# Shaping a Minibinder Against Catechol 2,3-Dioxygenase

The target is catechol 2,3-dioxygenase from Betaproteobacteria, or possibly one domain of it. Its binding site includes a helix with both hydrophobic and polar side chains, and a nearby strand.

Target sequence: MAIQGFAHINVSTSDLERSRRFYAEILGLQDGYRPQFGRNGAWMYLGDQPIVHISTSRSPVPPTGKTDAFDHFALWTKDIEHYRNLLKTHGIKFAEFGVPETFQYQLFFKDPDGTEIELIFSGEEALLATQAKDAKMDGSFGRDN

Starting minibinder, 63 residues: SSSSSSSSGDTAAERARRERRIQMMAALVKRLGRGKSREERVEIVKALIKMSDEELARLLAAR

The two are predicted to dock like this:
């Protein structure tokens, strides 16, 4: 019995260049080698690992990102303030949550095709951010009114 | 430009040390921050960030 680790997520897109730019500019991943396949796509690398695969959708209807069973994927990240500023500069809506029991901090937003992404932070910055966000409204307001 | 040339990244021992540091800080925030305002807890964390691992361990052991 030998799962060795997580390899990649595959996301569909109706616009390969838009998706490629998003993963490069927002997540800092690098375009790299991709084997030839029957459909156009891109492999987006963290170091030497192609952790996000982008494939063009077979459907004439653009993908919405949401399914009944799959909700989001998450990436370990550093520098909460950098990402707050980057997302704001690009006009990308995002939500923030502190996780007191694990001392982690989360940012949630969507890629251009609607796939939801979590950036998860740990360490001193996450502990500090979780304490700062521990106001009565923090855990609920990012989604409501 | 930012470099990923930090020598082969973190060892398991280095990751464990950082995780232990965060666990100590979290335990101290829970203890020292009980009944405190949000602003007071933020200041507690800021103070703990300035301490060494050894200082944190001594503080946690002392209560």
């Amino acid at each position: 019995m030998a799962i060795q680790g997580f390899a990649h997520i595959n996301v569909s897109t109706s616009d390969l260049e838009r998706s490629r730019r998003f993963y490069a500019e927002i997540l800092g991943l690098q375009d790299g080698y991709r084997p030839q396949f029957g459909r156009n796509g891109a492999w987006m690398y963290l170091g030497d690992q192609p952790i996000v695969h982008i494939s063009t959708s077979r459907s004439p209807v653009p993908p919405t990102g949401k399914t009944d069973a799959f909700d989001h994927f998450a990436l370990w990240t550093k520098d909460i303030e950098h990402y707050r500023n980057l997302l704001k500069t690009h006009g990308i809506k995002f939500a923030e949550f502190g996780v007191p029991e694990t001392f982690q901090y989360q940012l949630f937003f969507k890629d251009p095709d609607g796939t939801e992404i979590e950036l998860i932070f740990s360490g001193e910055e996450a502990l500090l951010a979780t304490q700062a966000k521990d106001a009565k409204m923090d855990g609920s307001f990012g989604r409501d009114n | 430009s930012s470099s990923s040339s930090s020598s082969s990244g973190d060892t398991a021992a280095e990751r464990a040390r950082r995780e232990r540091r965060i666990q100590m800080m979290a335990a101290l925030v829970k203890r020292l921050g009980r009944g405190k305002s949000r602003e007071e807890r933020v200041e507690i964390v800021k103070a703990l960030i300035k301490m060494s691992d050894e200082e944190l361990a001594r503080l946690l052991a002392a209560r």

The binder has a serine-rich N-terminal tail and meets the target through two helices. Helix 1 touches target F103, G123, E124, L127 and Q131, while helix 2 runs along the target helix from E124 to A132.

All structures and outcomes here are computed, not measured. Each round makes substitutions in the incumbent, the best binder so far. Substituted residues belong to the binder, and their contact partners to the target.

## Round 1

S4L and S7V change tail residues with no stable contacts. R38K and I49L replace helix 2 residues resting on target A132 and E124, respectively. Relative to the incumbent, this variant is predicted to bind far worse. No reliable bound structure emerges, so contacts cannot identify the cause.

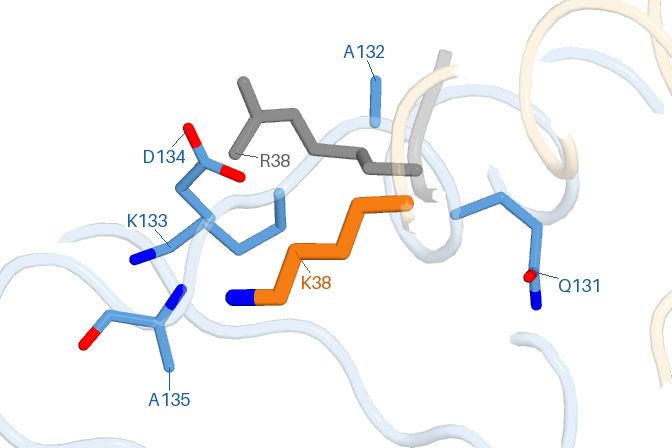
R38K near target Q131 through A135, with the old side chain gray, the new one orange and target residues blue. Here and below, any dashes link polar atoms that lie close in one sampled model; a bond that most other predictions lack is treated as absent in the text.

## Round 2

K30S alters a noncontacting position, R41K replaces a hydrogen-bond partner of target Q131, and I49L reshapes a side chain against E124. In simulations, the variant's predicted binding is far less favorable than the incumbent's, and its placement is uncertain. Lysine may not reproduce arginine's hydrogen bond, though its effect is not isolated.

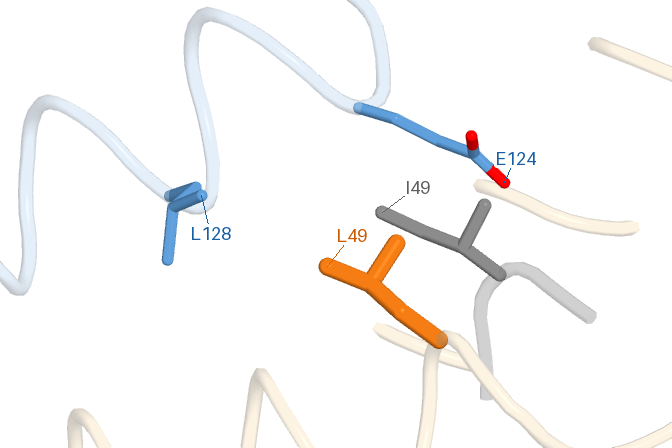
I49L beside target E124 and L128.

## Round 3

The binder is altered by M25N, R41H, V42Y and I49Y. M25 touches target E124 and L127, R41 bonds to Q131, V42 sits among L128, Q131 and A132, and I49 meets E124. The predicted grip is greatly loosened, leaving no dependable pose. Lost hydrophobic surface and crowding by two tyrosines are plausible causes.

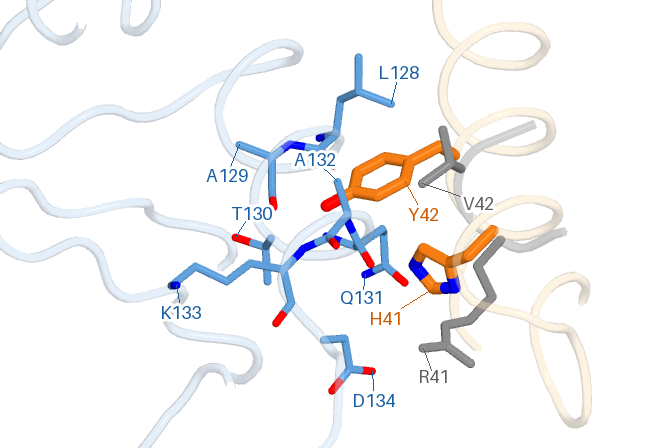
V42Y and R41H, overlaid on the earlier pose, along target L128 through D134.

## Round 4

S6P and A47R change residues without steady partners, while R38K and I49E change those touching target A132 and E124. The combination is expected to bind far worse than the incumbent. It cannot be placed confidently, but a glutamate at position 49 could repel target E124.

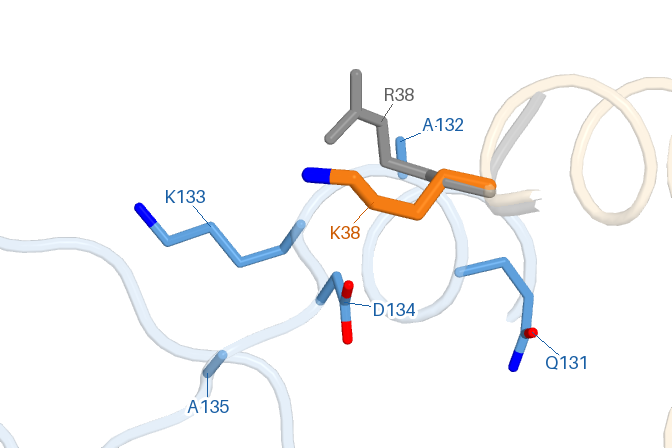
R38K beside target A132, K133 and D134.

## Round 5

I22Y, V29E, V42Y and V45Q replace hydrophobic residues. I22 rests on target G123 and E124, and the valines together cover L127, L128, Q131 and A132. The variant's computed binding is much less favorable, and it finds no clear position. These larger or more polar side chains may fit poorly against the target helix.

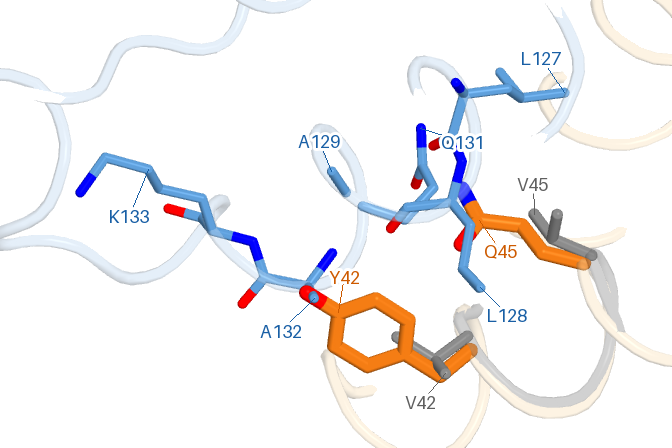
V42Y and V45Q, overlaid on the earlier pose, near target L127, L128, Q131 and A132.

## Round 6

The binder receives A26P opposite target F103, V42D among L128, Q131 and A132, and I49L against E124. Its modelled grip is greatly loosened, with no trustworthy pose. Proline can disrupt a helix and burying aspartate is costly, so either could contribute.

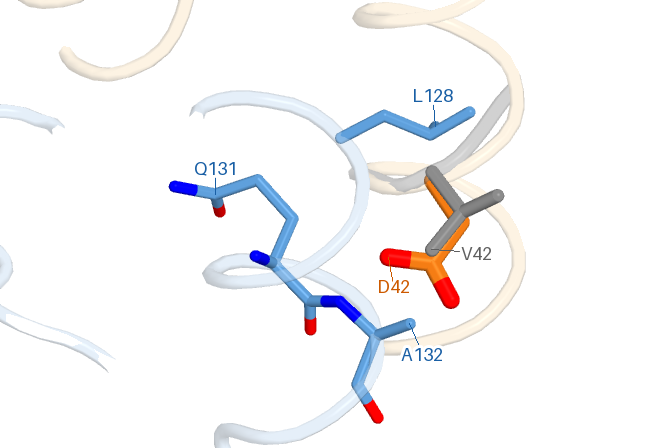
V42D, overlaid on the earlier pose, among target L128, Q131 and A132.

## Round 7

M25Y enlarges the residue on target E124 and L127, V29R the one on Q131, and V42Y the one on L128, Q131 and A132. This variant is predicted to bind far worse, and its docking is unresolved. Every variant with Y42 fares badly, suggesting limited room, although other substitutions always accompany it.

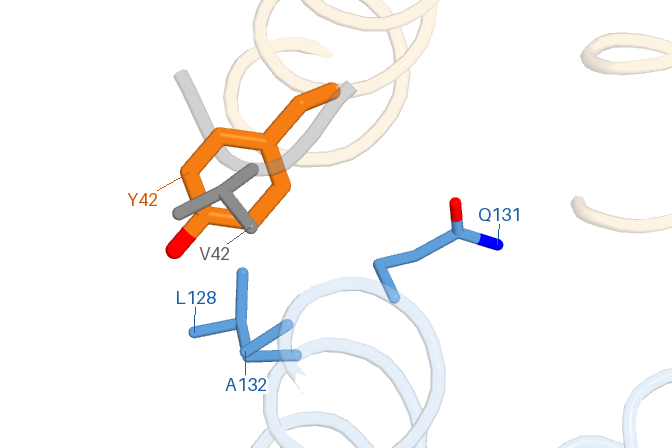
V42Y among target L128, Q131 and A132.

## Round 8

R21Q replaces the arginine salt-bridged to target E124, while I22V and I49V shorten two side chains touching that glutamate. The variant's modelled binding is far less favorable, and it has no settled pose. Losing charge pairing and packing together may leave too little hold around E124.

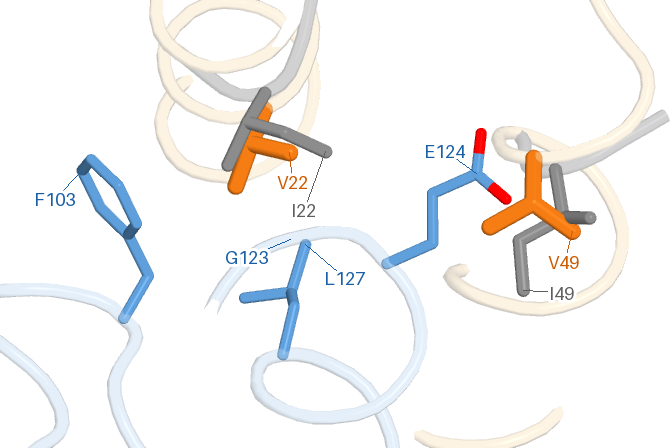
I22V and I49V near target F103, G123, E124 and L127.

## Round 9

Helix 1 is altered by I22V at target G123 and E124, A26R at F103, and V29L at Q131. The predicted grip stays about the same, so the starting design remains the incumbent.

V22 keeps only G123. R26 retains F103 and hydrogen-bonds to the T102 backbone, and L29 adds L127. Gains and losses may cancel.

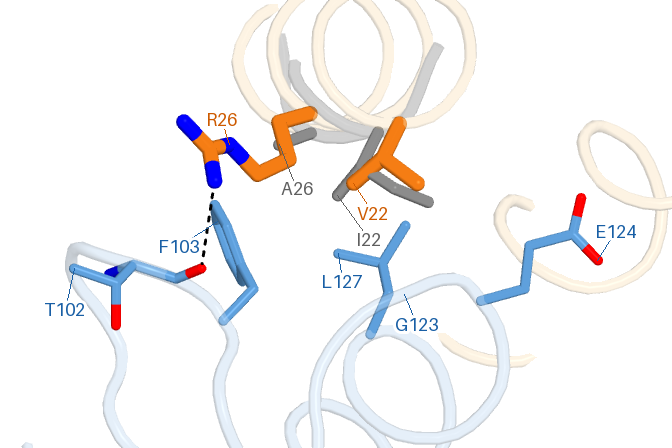
I22V and A26R near target T102, F103, G123 and E124.

## Round 10

S4L and S5A change unengaged tail residues. I22V changes the contact with target G123 and E124, and I49M another with E124. Relative to the incumbent, this variant is predicted to bind better, and all four substitutions carry forward.

L4 now reaches target F6, while A5 has no stable partner. V22 keeps G123, and M49 rests on E124. The tail's hydrophobic contact may help, as may a flexible methionine at position 49.

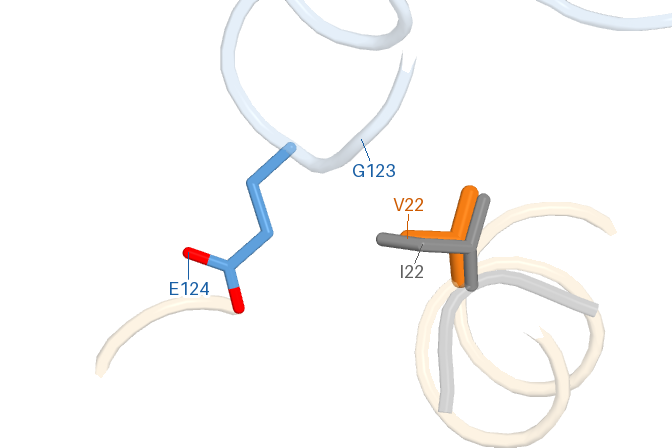
I22V beside target G123 and E124.

## Round 11

S3N changes a free tail residue, A26G removes the methyl group on target F103, and V45L enlarges the residue on L127, L128 and Q131. In simulations, the variant's predicted binding is far less favorable, without a reliable pose. Glycine may sacrifice both packing and helix stability.

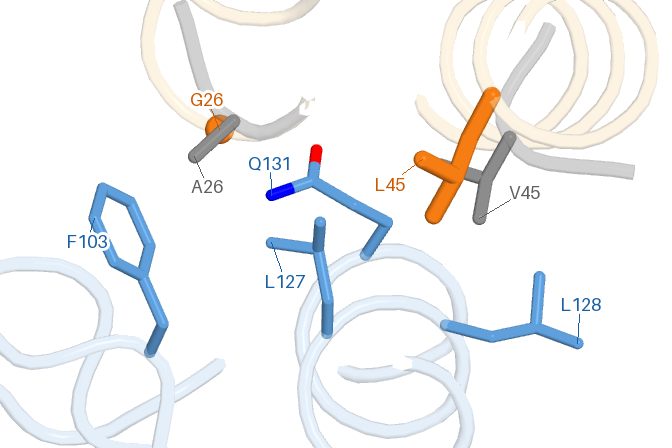
V45L and A26G near target F103, L127, L128 and Q131.

## Round 12

The binder receives S3N and S6P at noncontacting tail positions, M25L against target E124 and L127, and V45L against L127, L128 and Q131. Its predicted grip is tightened, and it becomes the incumbent.

N3 touches target T102, P6 rests on W76, and the backbones of N3 and A5 hydrogen-bond to Q104 and S122, respectively. L25 keeps only E124, L45 retains its partners, and K46 gains L128. Meanwhile R41 loses its bond to Q131, V42 leaves L128, and M49 leaves E124.

Anchoring the tail plausibly outweighs these losses. Since S3N and V45L also appear in round 11, suspicion there falls on A26G.

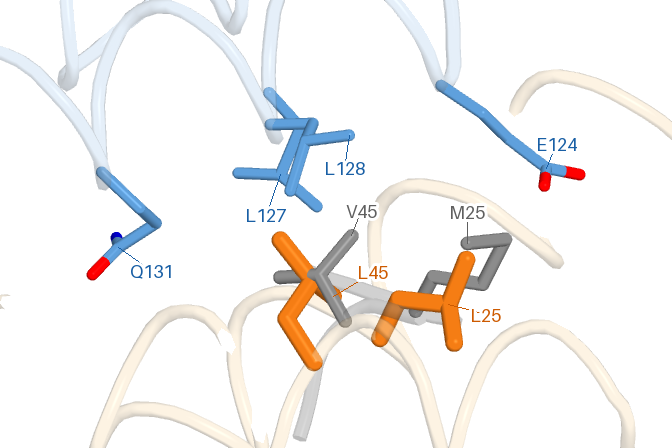
V45L and M25L near target E124, L127, L128 and Q131.

## Round 13

A26G trims the residue on target F103 and L127, and K30E reverses a noncontacting charge. R38K replaces a hydrogen-bond donor to the A132 backbone, and L45V shortens the residue on L127, L128 and Q131. Relative to the incumbent, the combination is expected to bind far worse.

G26 only grazes its partners, K38 touches A132 without the bond, and V45 keeps only L128. These losses apparently outweigh the restored contacts of L25 with L127 and R41 with Q131.

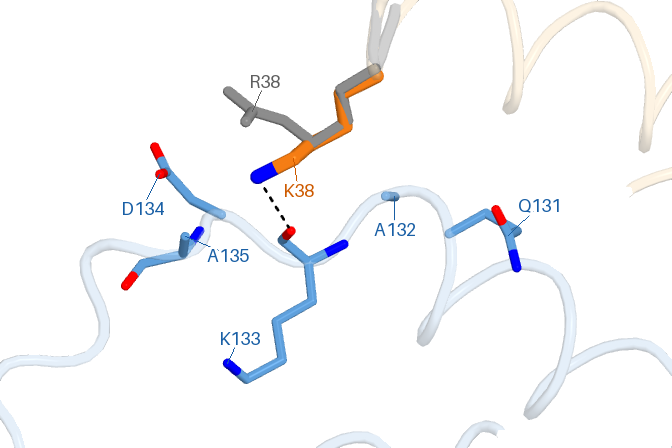
R38K near target Q131, A132 and D134.

## Round 14

N3E replaces the tail's link to target T102 and Q104, and S8E changes a free position. Q23M alters a residue grazing F103, and R38K the one bonded to A132. The variant's computed binding is less favorable than the incumbent's.

Neither glutamate finds a steady partner, M23 still only brushes F103, and K38 shifts to D134. Losing the anchors at positions 3 and 38 is the likely cost.

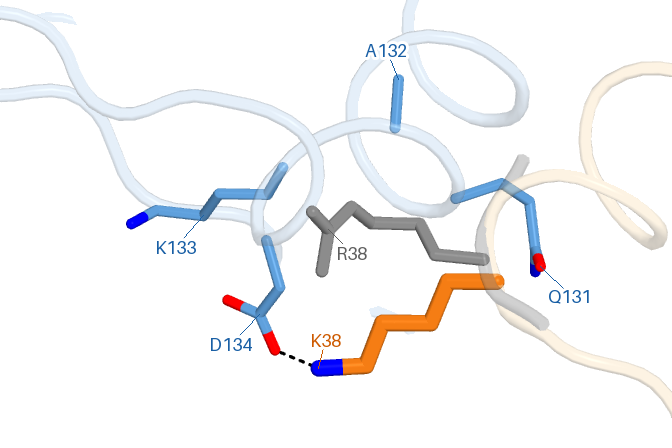
R38K beside target Q131 through D134.

## Round 15

The binder is altered by N3S, A5L, R38F and K46Y. N3 engages target T102 and Q104, A5 engages W76 and S122, R38 bonds to A132, and K46 touches L128. The computed grip is greatly loosened, and no convincing complex forms. Added bulk and lost hydrogen bonds could both contribute.

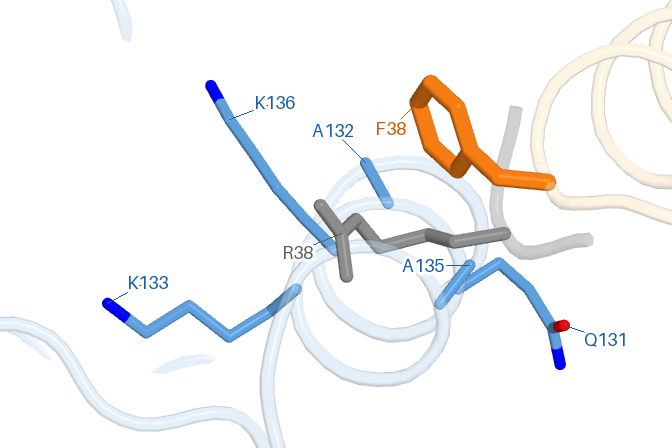
R38F near target A132, K133, A135 and K136.

## Round 16

S2P, S7E and Q23M change lightly engaged positions: S2 grazes target Q104, S7 has no stable partner, and Q23 brushes F103. This variant is predicted to bind better and becomes the incumbent.

P2 and M23 both pack against target F103, and E7 forms a salt bridge with K78. S1 and N3 gain backbone-to-backbone hydrogen bonds with E101 and T102, and R21 adds packing on E124. M23 makes little contact in round 14, so its fit here may depend on the reshaped tail.

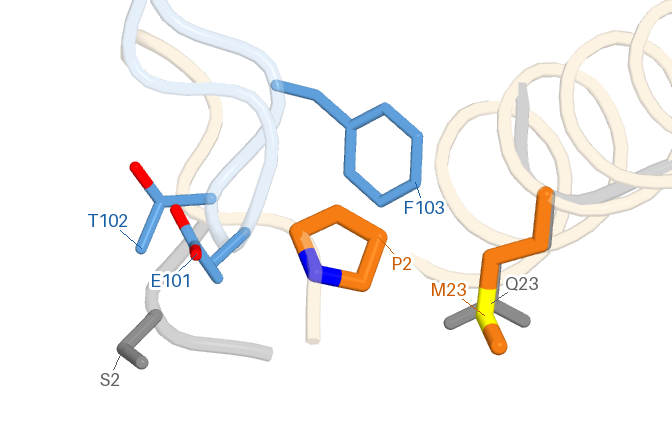
S2P and Q23M near target E101, T102 and F103, with the old binder overlaid on the new pose.

## Round 17

A12P changes a noncontacting helix residue, A26Q the residue on target F103 and L127, and M49T the one on L128. R38K replaces an arginine bonded to the A132 backbone and salt-bridged to D134. In simulations, the variant's predicted binding is less favorable than the incumbent's.

P12 stays free, and Q26 keeps both partners. K38 trades A132 for packing on D134 and A135 and a salt bridge with D138. T49 merely grazes E124, and V22 loses L127. Reduced hydrophobic packing and the lost A132 bond may explain the decline.

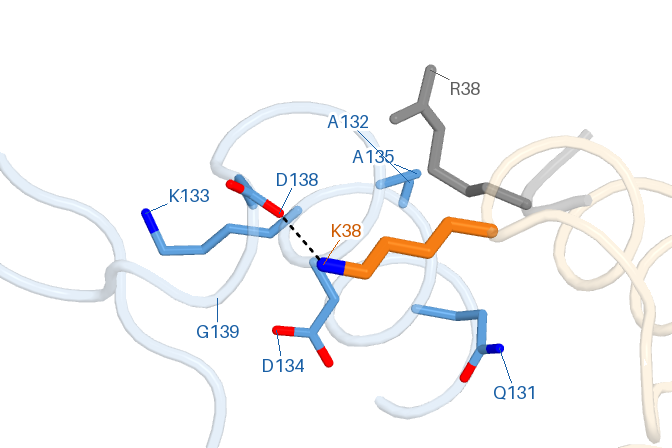
R38K near target A132, D134, A135 and D138.

## What the target wants

The best design comes from round 16 and is predicted to bind far better than the start. It carries S2P, S3N, S4L, S5A, S6P, S7E, I22V, Q23M, M25L, V45L and I49M.

Final sequence: SPNLAPESGDTAAERARRERRVMMLAALVKRLGRGKSREERVEILKALMKMSDEELARLLAAR

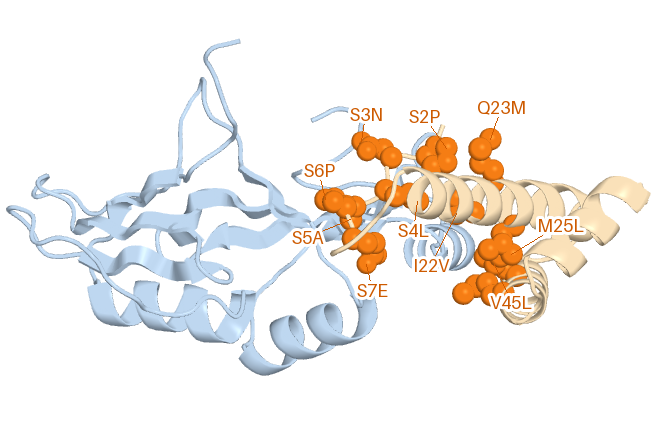
The final complex, with the target pale blue, the binder pale orange and substituted side chains as orange spheres.

The predictions favor a tail that joins the interface. Its backbone bonds to target E101, T102, Q104 and S122, compact nonpolar residues at positions 5 and 6 cover W76, and an acidic residue at 7 pairs with K78.

They also favor nonpolar packing. Binder P2, V22, M23 and A26 surround target F103, while binder L45, M49 and the long side chain of K46 cover target L128. A small valine suits position 42. Arginines supply polar anchors, R21 to target E124 and R38 to A132 and D134.

Because substitutions always come in groups, individual preferences remain inferences. The predictions disfavor glycine or proline at 26, lysine or phenylalanine at 38, tyrosine or aspartate at 42, removal of N3 once it is anchored, and every tested replacement at 49 except methionine.